The target is KhpA, a bacterial RNA-binding protein, and the binder is an antibody Fv.

Target sequence: MKELVEYIAKHIVTKPEEIRIVENQIGDKEVLLELYVADEDLGRIIGKKGKIAKNIRNILRAISLRKGIEYNLKIMETN

Starting heavy and light chains: VH: QVQLVESGGGLVQPGGSLRLSCAASGFTFSKKTMSWVRQAPGKGLEWVSAIILSNDITYYADSVKGRFTISRDNSKNTLYLQMNSLRAEDTAVYYCARGIFVSYNIGDYAVWGQGTLVTVSS VL: QSALTQPASVSGSPGQSITISCTGTSSDVRSLVDVSWYQQHPGKAPKLMIYGVSKRPSGVSNRFSGSKSGNTASLTISGLQAGDEADYYCSSDIFHLDKHVFGTGTKVEIK

The predicted pose of the binder on its target:
């Protein structure tokens, strides 16, 4: 899952080298993805009306329903 | 010091309107998700609304949707809640709150104001 | 609306451990992947005690610990002290509705 989110984010942001993803196993079937981007890319990765972040979460929701594993996404500041 | 200070509470009649303000200091306000959380006297916490980055990314509890409008002025480091068509059940202390580290997600409220009381009564 | 259900009260003696439960009562909060806990003393704003199910913010005593099993999250207070007497709320993000929800609240009493 983190490779998919990384691939999408790298094609949206202006500083792809500053992308980091931490995958946390919260429970047996619960995973939290923490996406780090450069501060100037926060607005870009969230998008107008929040649409880009929402669409990434919708993709993860579709995969979650199919695999029976809950994926949640948090977008983190570098500092 | 990181600080949130609410103002604008008071007594208002049912059907009336009130605008709350929350002055923020000690952090980069424009990059933080902000929320309003309320607590009726003797009752639990109730999430009311959240705003992420800009005025076009807003979310509401069903109980206030269509009546309340959250907004922010990032140049003034100020969060607002416009409350219209007020009802007795809107009587509560209203807190503004900020998440701990996450600019998109709602919750994890590490910073709270001390609250402002809104009383809706005839 | 979706709700997180907590016991109305929990009591314990000084030095004991207590556990407060928080149970998702609808499909919207069933997974509990992102749970926070708040402490509130009378007349005060809430204080964040736990986030991310089990993480403690800086300045929160390690006597407070969080966990989950299925659709139930738990806050455990070990070494119970008089200052722990307060109301405690869990909360969770409702991921697909872009909403947030607080639990019903638990009063902790020291006897």
């Amino acid at each position: 899952m983190k490779e998919l989110v990384e691939y999408i984010a790298k094609h949206i942001v202006t500083k792809p080298e500053e992308i980091r993803i931490v995958e946390n196993q919260i429970g047996d079937k619960e995973v939290l993805l923490e996406l780090y981007v450069a501060d100037e890319d926060l607005g870009r990765i969230i998008g107008k009306k929040g649409k880009i972040a929402k669409n990434i979460r919708n993709i993860l929701r579709a995969i979650s329903l199919r695999k029976g594993i809950e994926y949640n996404l948090k977008i983190m500041e570098t500092n | 010091q990181v600080q949130l200070v609410e103002s604008g509470g008071g007594l208002v009649q049912p059907g009336g309107s009130l605008r709350l303000s929350c002055a923020a200091s000690g952090f980069t306000f424009s990059k933080k998700t902000m929320s309003w959380v309320r607590q009726a006297p003797g009752k639990g916490l109730e999430w009311v609304s959240a705003i992420i980055l800009s005025n076009d990314i807003t979310y509401y509890a069903d109980s206030v949707k269509g009546r309340f409008t959250i907004s922010r002025d990032n140049s003034k480091n100020t969060l607002y809640l416009q409350m219209n068509s007020l009802r007795a059940e809107d009587t509560a202390v209203y807190y503004c709150a900020r998440g701990i580290f996450v600019s998109y997600n709602i919750g994890d409220y590490a910073v709270w104001g001390q609250g402002t009381l809104v009383t809706v009564s005839s | 609306q979706s709700a997180l259900t907590q016991p109305a009260s929990v009591s314990g003696s000084p030095g004991q451990s207590i556990t407060i439960s928080c149970t998702g009562t609808s499909s919207d909060v069933r997974s509990l992947v992102d749970v926070s806990w708040y402490q509130q003393h009378p007349g005060k704003a809430p204080k964040l005690m736990i986030y991310g199910v089990s993480k403690r913010p800086s300045g929160v005593s390690n006597r407070f610990s969080g966990s989950k099993s299925g659709n139930t999250a738990s806050l455990t207070i070990s070494g119970l002290q008089a200052g722990d007497e307060a109301d405690y709320y869990c909360s969770s993000d409702i991921f697909h509705l872009d909403k947030h929800v607080f639990g019903t609240g638990t009063k902790v009493e020291i006897k």

The site spans a largely basic helical surface (including I46, K54, R57 and R61), the G47–G50 loop, and strands carrying E30 and E70 along with the stretch from N72 to E77. Residues marked heavy or light belong to the binder and are numbered sequentially along each chain; unmarked residues belong to the target. All structures and binding effects here are computed, not measured. Each variant is compared with the template, the best design up to that point.

## Variant 1

With heavy Y104R and light S31R, predicted binding is essentially unchanged. The heavy tyrosine lies against A53, R57 and I75, whereas arginine contacts K54 and R57, bringing like charges together. Light R31 adds a salt bridge to E30, so a gain may offset a loss. Neither substitution is kept.

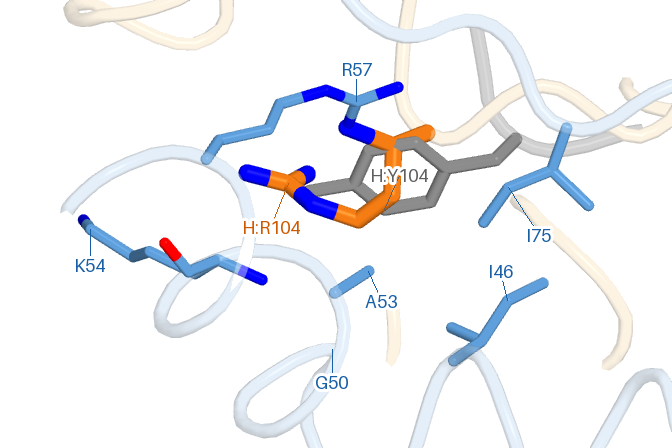
Heavy Y104R near I46, A53, K54, R57 and I75, with the old side chain gray, the new one orange and target residues blue. Only one of the repeated predictions is pictured each time, with dashes for its possible hydrogen bonds; only those that persist from model to model count as bonds in the text.

## Variant 2

Heavy K32R, V102L and Y109D together are expected to enhance affinity. Heavy position 32 loses its salt bridge to E77, position 102 remains in marginal contact, and position 109 has no steady partner. The pose shifts, however: heavy T33 hydrogen-bonds to E77, heavy L53 moves from I46 to L42, and heavy D56 pairs backbones with K49. The new fit may explain the gain, though no single substitution can be credited. This becomes the template.

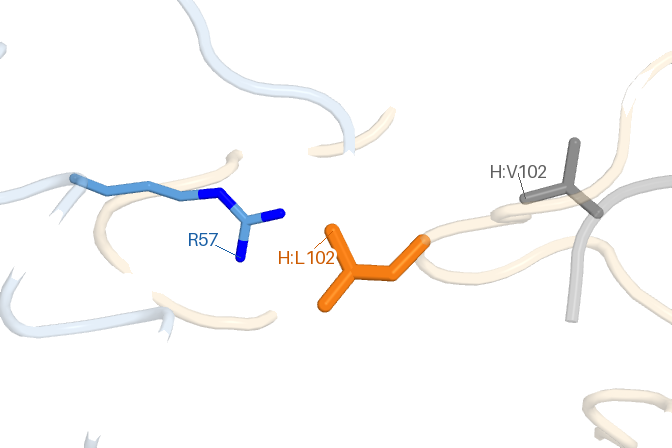
Heavy V102L near R57, with the old binder laid onto the new pose.

## Variant 3

Light D98R is expected to reduce affinity sharply. The aspartate forms a salt bridge with K54, and with arginine the complex cannot be modelled reliably. Putting a positive charge beside this lysine probably turns attraction into repulsion. The template stands.

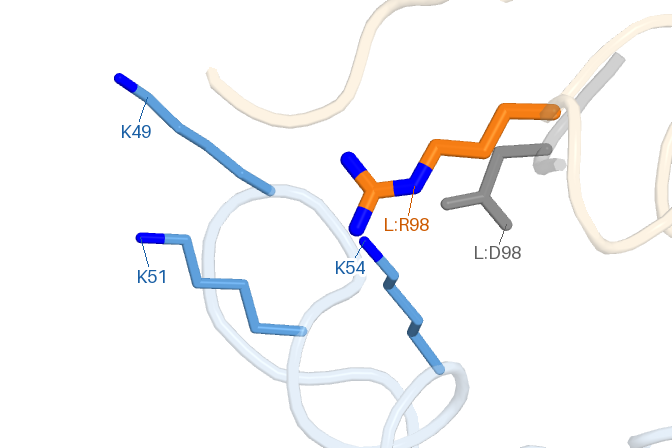
Light D98R near K49, K51 and K54.

## Variant 4

Predicted binding falls steeply with heavy L53W and Y104T. In the template, heavy L53 rests against L42, and heavy Y104 covers I46 and I75 through E77. The variant has no dependable binding mode and is dropped. Tryptophan may be too bulky, or threonine too small to replace the ring.

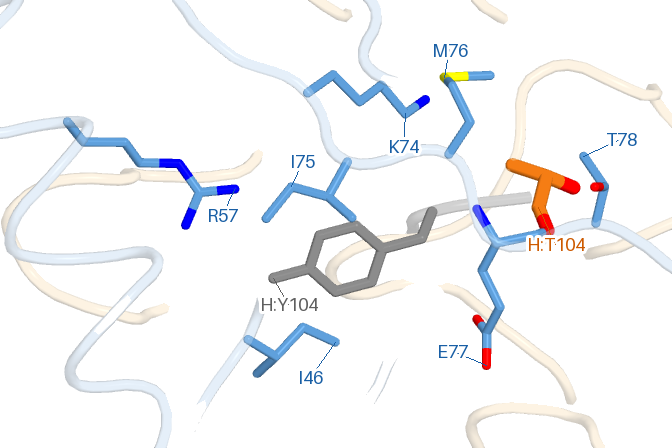
Heavy Y104T near I46, R57, I75, M76 and E77.

## Variant 5

Heavy R32Y with light D98Y greatly reduces predicted binding. Heavy R32 only grazes E77 and N79, while light D98 holds the K54 salt bridge, which tyrosine cannot make. That loss is the likelier cause, but the variant's placement is too uncertain to show new contacts. Both are discarded.

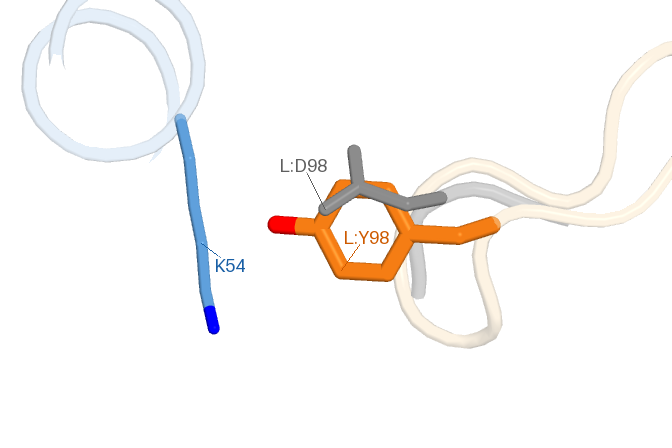
Light D98Y near K54.

## Variant 6

Predicted binding is improved by heavy G99D. Glycine has no lasting target contact, and aspartate sits near the like-charged E77, so direct contacts do not explain the result. Elsewhere, the backbones of heavy S103 and N105 gain hydrogen bonds to R57 and K74, and light F95 trades R57 for L73. The substitution may reshape CDR-H3, and it joins the template.

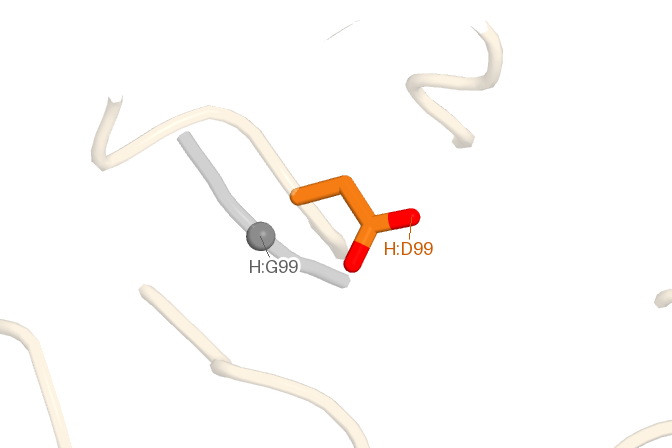
Heavy G99D, with no target residue close enough to be drawn.

## Variant 7

Heavy K31H is expected to reduce affinity. Both side chains merely brush D39, E77 and N79, so the contacts say little. Lysine's positive charge may suit these acidic neighbours better than a mostly neutral histidine, and lysine stays.

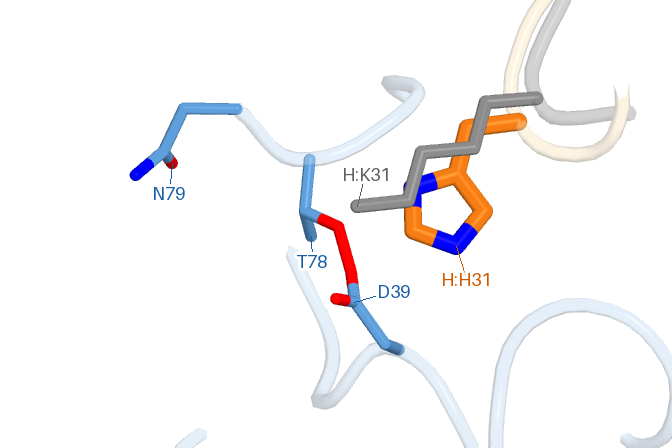
Heavy K31H near D39, T78 and N79.

## Variant 8

Combining heavy N105D and light S31R leaves predicted binding much reduced. The template's heavy N105 backbone hydrogen-bonds to K74, and light S31 hydrogen-bonds to E30; the variant yields no trustworthy pose. Since light S31R was tolerated in variant 1, suspicion falls on the aspartate, perhaps repelled by E77, although that earlier test had a different background. Neither is retained.

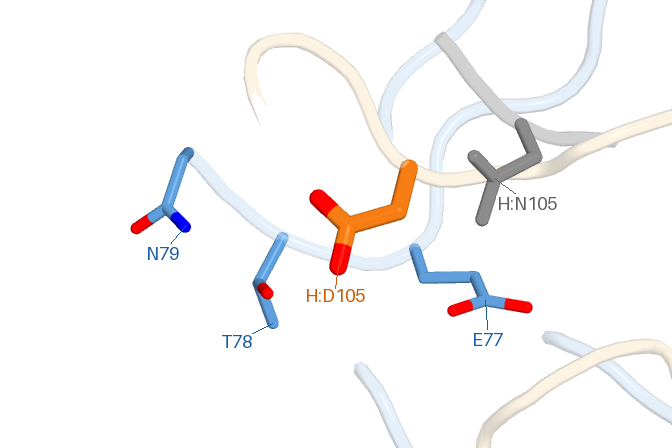
Heavy N105D near E77, T78 and N79.

## Variant 9

A large drop in affinity is predicted for heavy I106F with light S31R and F95R. Heavy F106 reaches beyond M76 to L42, I75 and E77, and light R31 and R95 form salt bridges with E30 and E70. However, light F95's packing against N72, L73 and K74 disappears, as do heavy T33's hydrogen bonds to E77. The added charge pairs apparently do not compensate, and the set is rejected.

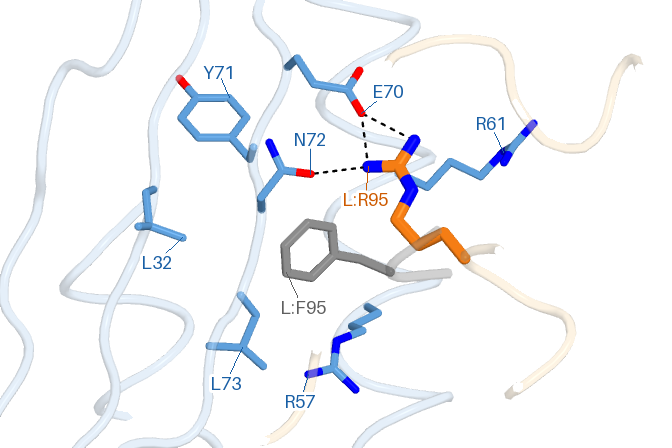
Light F95R near R57, R61, E70, N72 and L73.

## Variant 10

Predicted binding is reduced with heavy L102V and light D34S. Both affect K74: the hydrogen bond from the heavy 102 backbone fades to a glancing contact, and serine cannot keep the aspartate's salt bridge. Looser hold on this lysine plausibly explains the decline. The template is unchanged.

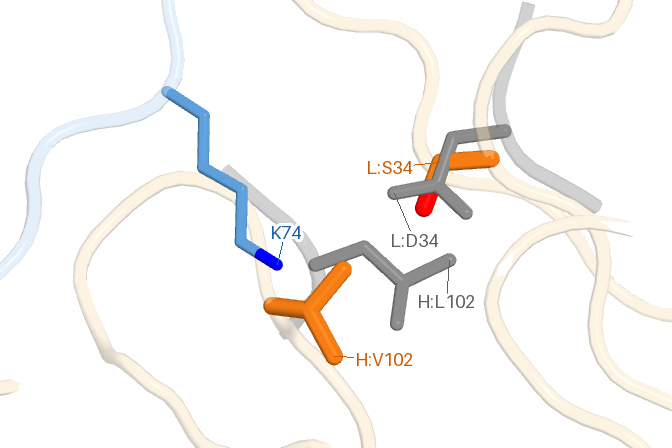
Heavy L102V and light D34S near K74.

## Variant 11

Heavy Y59R and light D98T are expected to reduce affinity substantially. Heavy Y59 skims I46, K49 and G50, while light D98 now bridges both K54 and R57. No reliable complex emerges for the variant, possibly because it adds positive charge and removes negative charge opposite a basic surface. It is set aside.

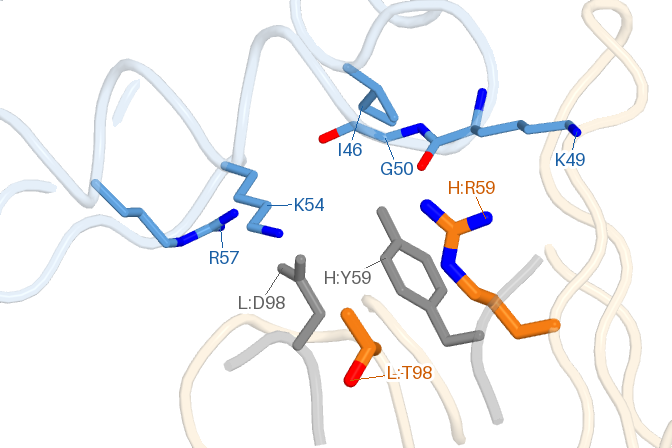
Heavy Y59R and light D98T near I46, K49, G50, K54 and R57.

## Variant 12

Heavy N105S improves predicted binding. Serine preserves the backbone hydrogen bond to K74, and the heavy I106 backbone gains another. Heavy T33 loses its bonds to E77, but heavy D99 is no longer close to that like charge. A smaller, neutral side chain may let the loop settle around K74. The serine is carried forward.

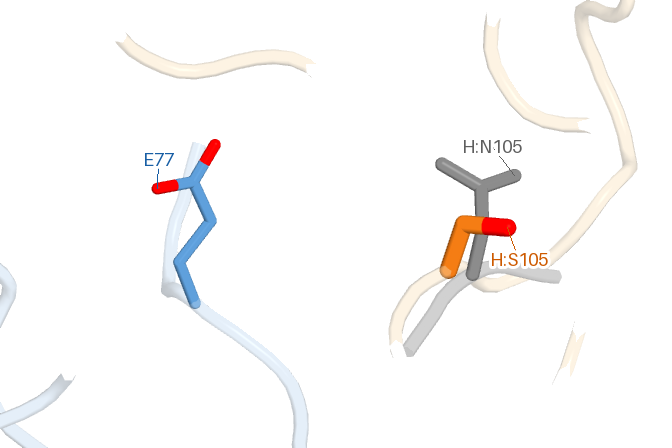
Heavy N105S near E77.

## Variant 13

For heavy I57V with light F95I, predicted binding is reduced. Heavy V57 keeps I46 and adds K49, but heavy D56 loses its backbone bond to K49. Light I95 touches R57 and N72, giving up the ring's contacts with L73 and K74, and heavy D99 again approaches E77. Any of these could contribute, and the pair is not adopted.

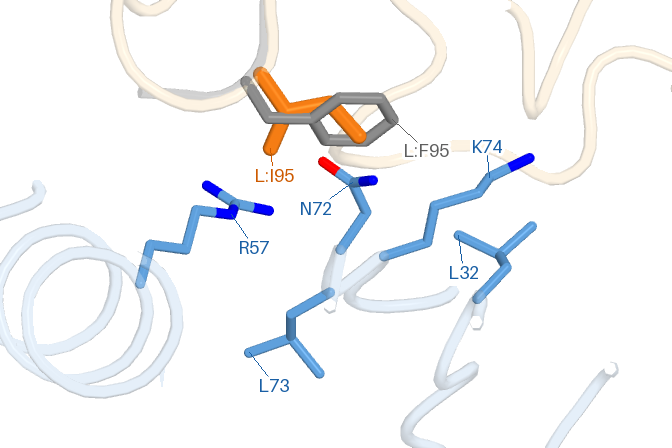
Light F95I near R57, N72, L73 and K74.

## Variant 14

Heavy Y104I and I106Y with light S31T are expected to reduce affinity markedly. Heavy Y104 fits against I46, A53 and I75 and hydrogen-bonds to R57; isoleucine reaches only E77. Heavy Y106 loses hold of K74 and M76, and the backbone bonds from heavy S103 and S105 vanish. Light T31 keeps the E30 contacts, so the damage probably lies in CDR-H3. None is kept.

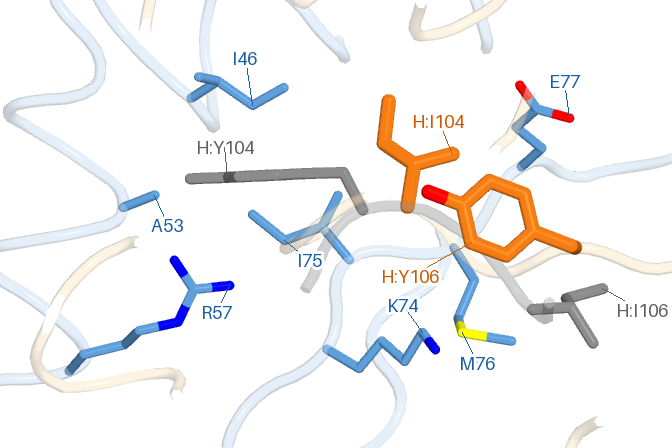
Heavy Y104I and I106Y near I46, A53, R57, K74, I75 and M76.

## Variant 15

Heavy I106K together with light V53I is expected to enhance affinity. Heavy K106 still lies against M76, presumably through its aliphatic stem, but loses the backbone bond to K74. Light I53 gains a faint contact with I26. These changes do not clearly account for the improvement. Both substitutions are kept.

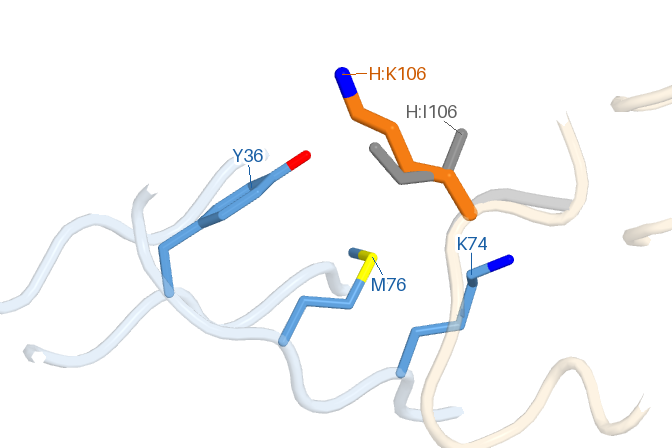
Heavy I106K near Y36, K74 and M76.

## Final design

Variant 15 is the best overall, with a confidently modelled interface and predicted binding far better than at the start. It carries heavy K32R, G99D, V102L, N105S, I106K and Y109D, plus light V53I.

Final sequences: VH: QVQLVESGGGLVQPGGSLRLSCAASGFTFSKRTMSWVRQAPGKGLEWVSAIILSNDITYYADSVKGRFTISRDNSKNTLYLQMNSLRAEDTAVYYCARDIFLSYSKGDDAVWGQGTLVTVSS VL: QSALTQPASVSGSPGQSITISCTGTSSDVRSLVDVSWYQQHPGKAPKLMIYGISKRPSGVSNRFSGSKSGNTASLTISGLQAGDEADYYCSSDIFHLDKHVFGTGTKVEIK

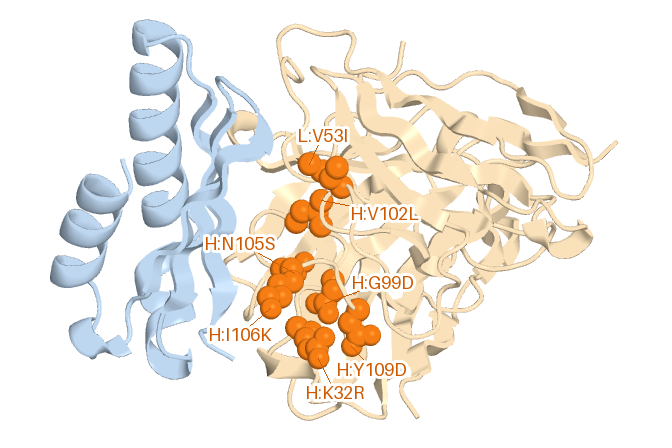
The final complex, with the target pale blue, the binder pale orange and side chains that differ from the start as orange spheres.

The predictions favor acidic partners for the target's basic residues: light D98 for K54 and R57, and light D34 for K74. They also favor a CDR-H3 whose backbone bonds to R57, K74 and I75, supported by aspartate at heavy 99 and a small, neutral serine at heavy 105. Heavy K31 supplies a positive charge for D39.

Aromatic rings appear to suit heavy 104, against I46, A53, R57 and I75, and light 95, against N72 through K74, although neither position is tested alone. Aliphatic heavy L53 and I57 cover L42 and I46, while heavy K106 covers M76.

The clearest thing to avoid is a positive charge at light 98, and every tested replacement of that aspartate accompanies a large predicted loss. Combinations with smaller side chains at heavy 104, aromatics at heavy 106 or aspartate at heavy 105 also fare poorly in the models.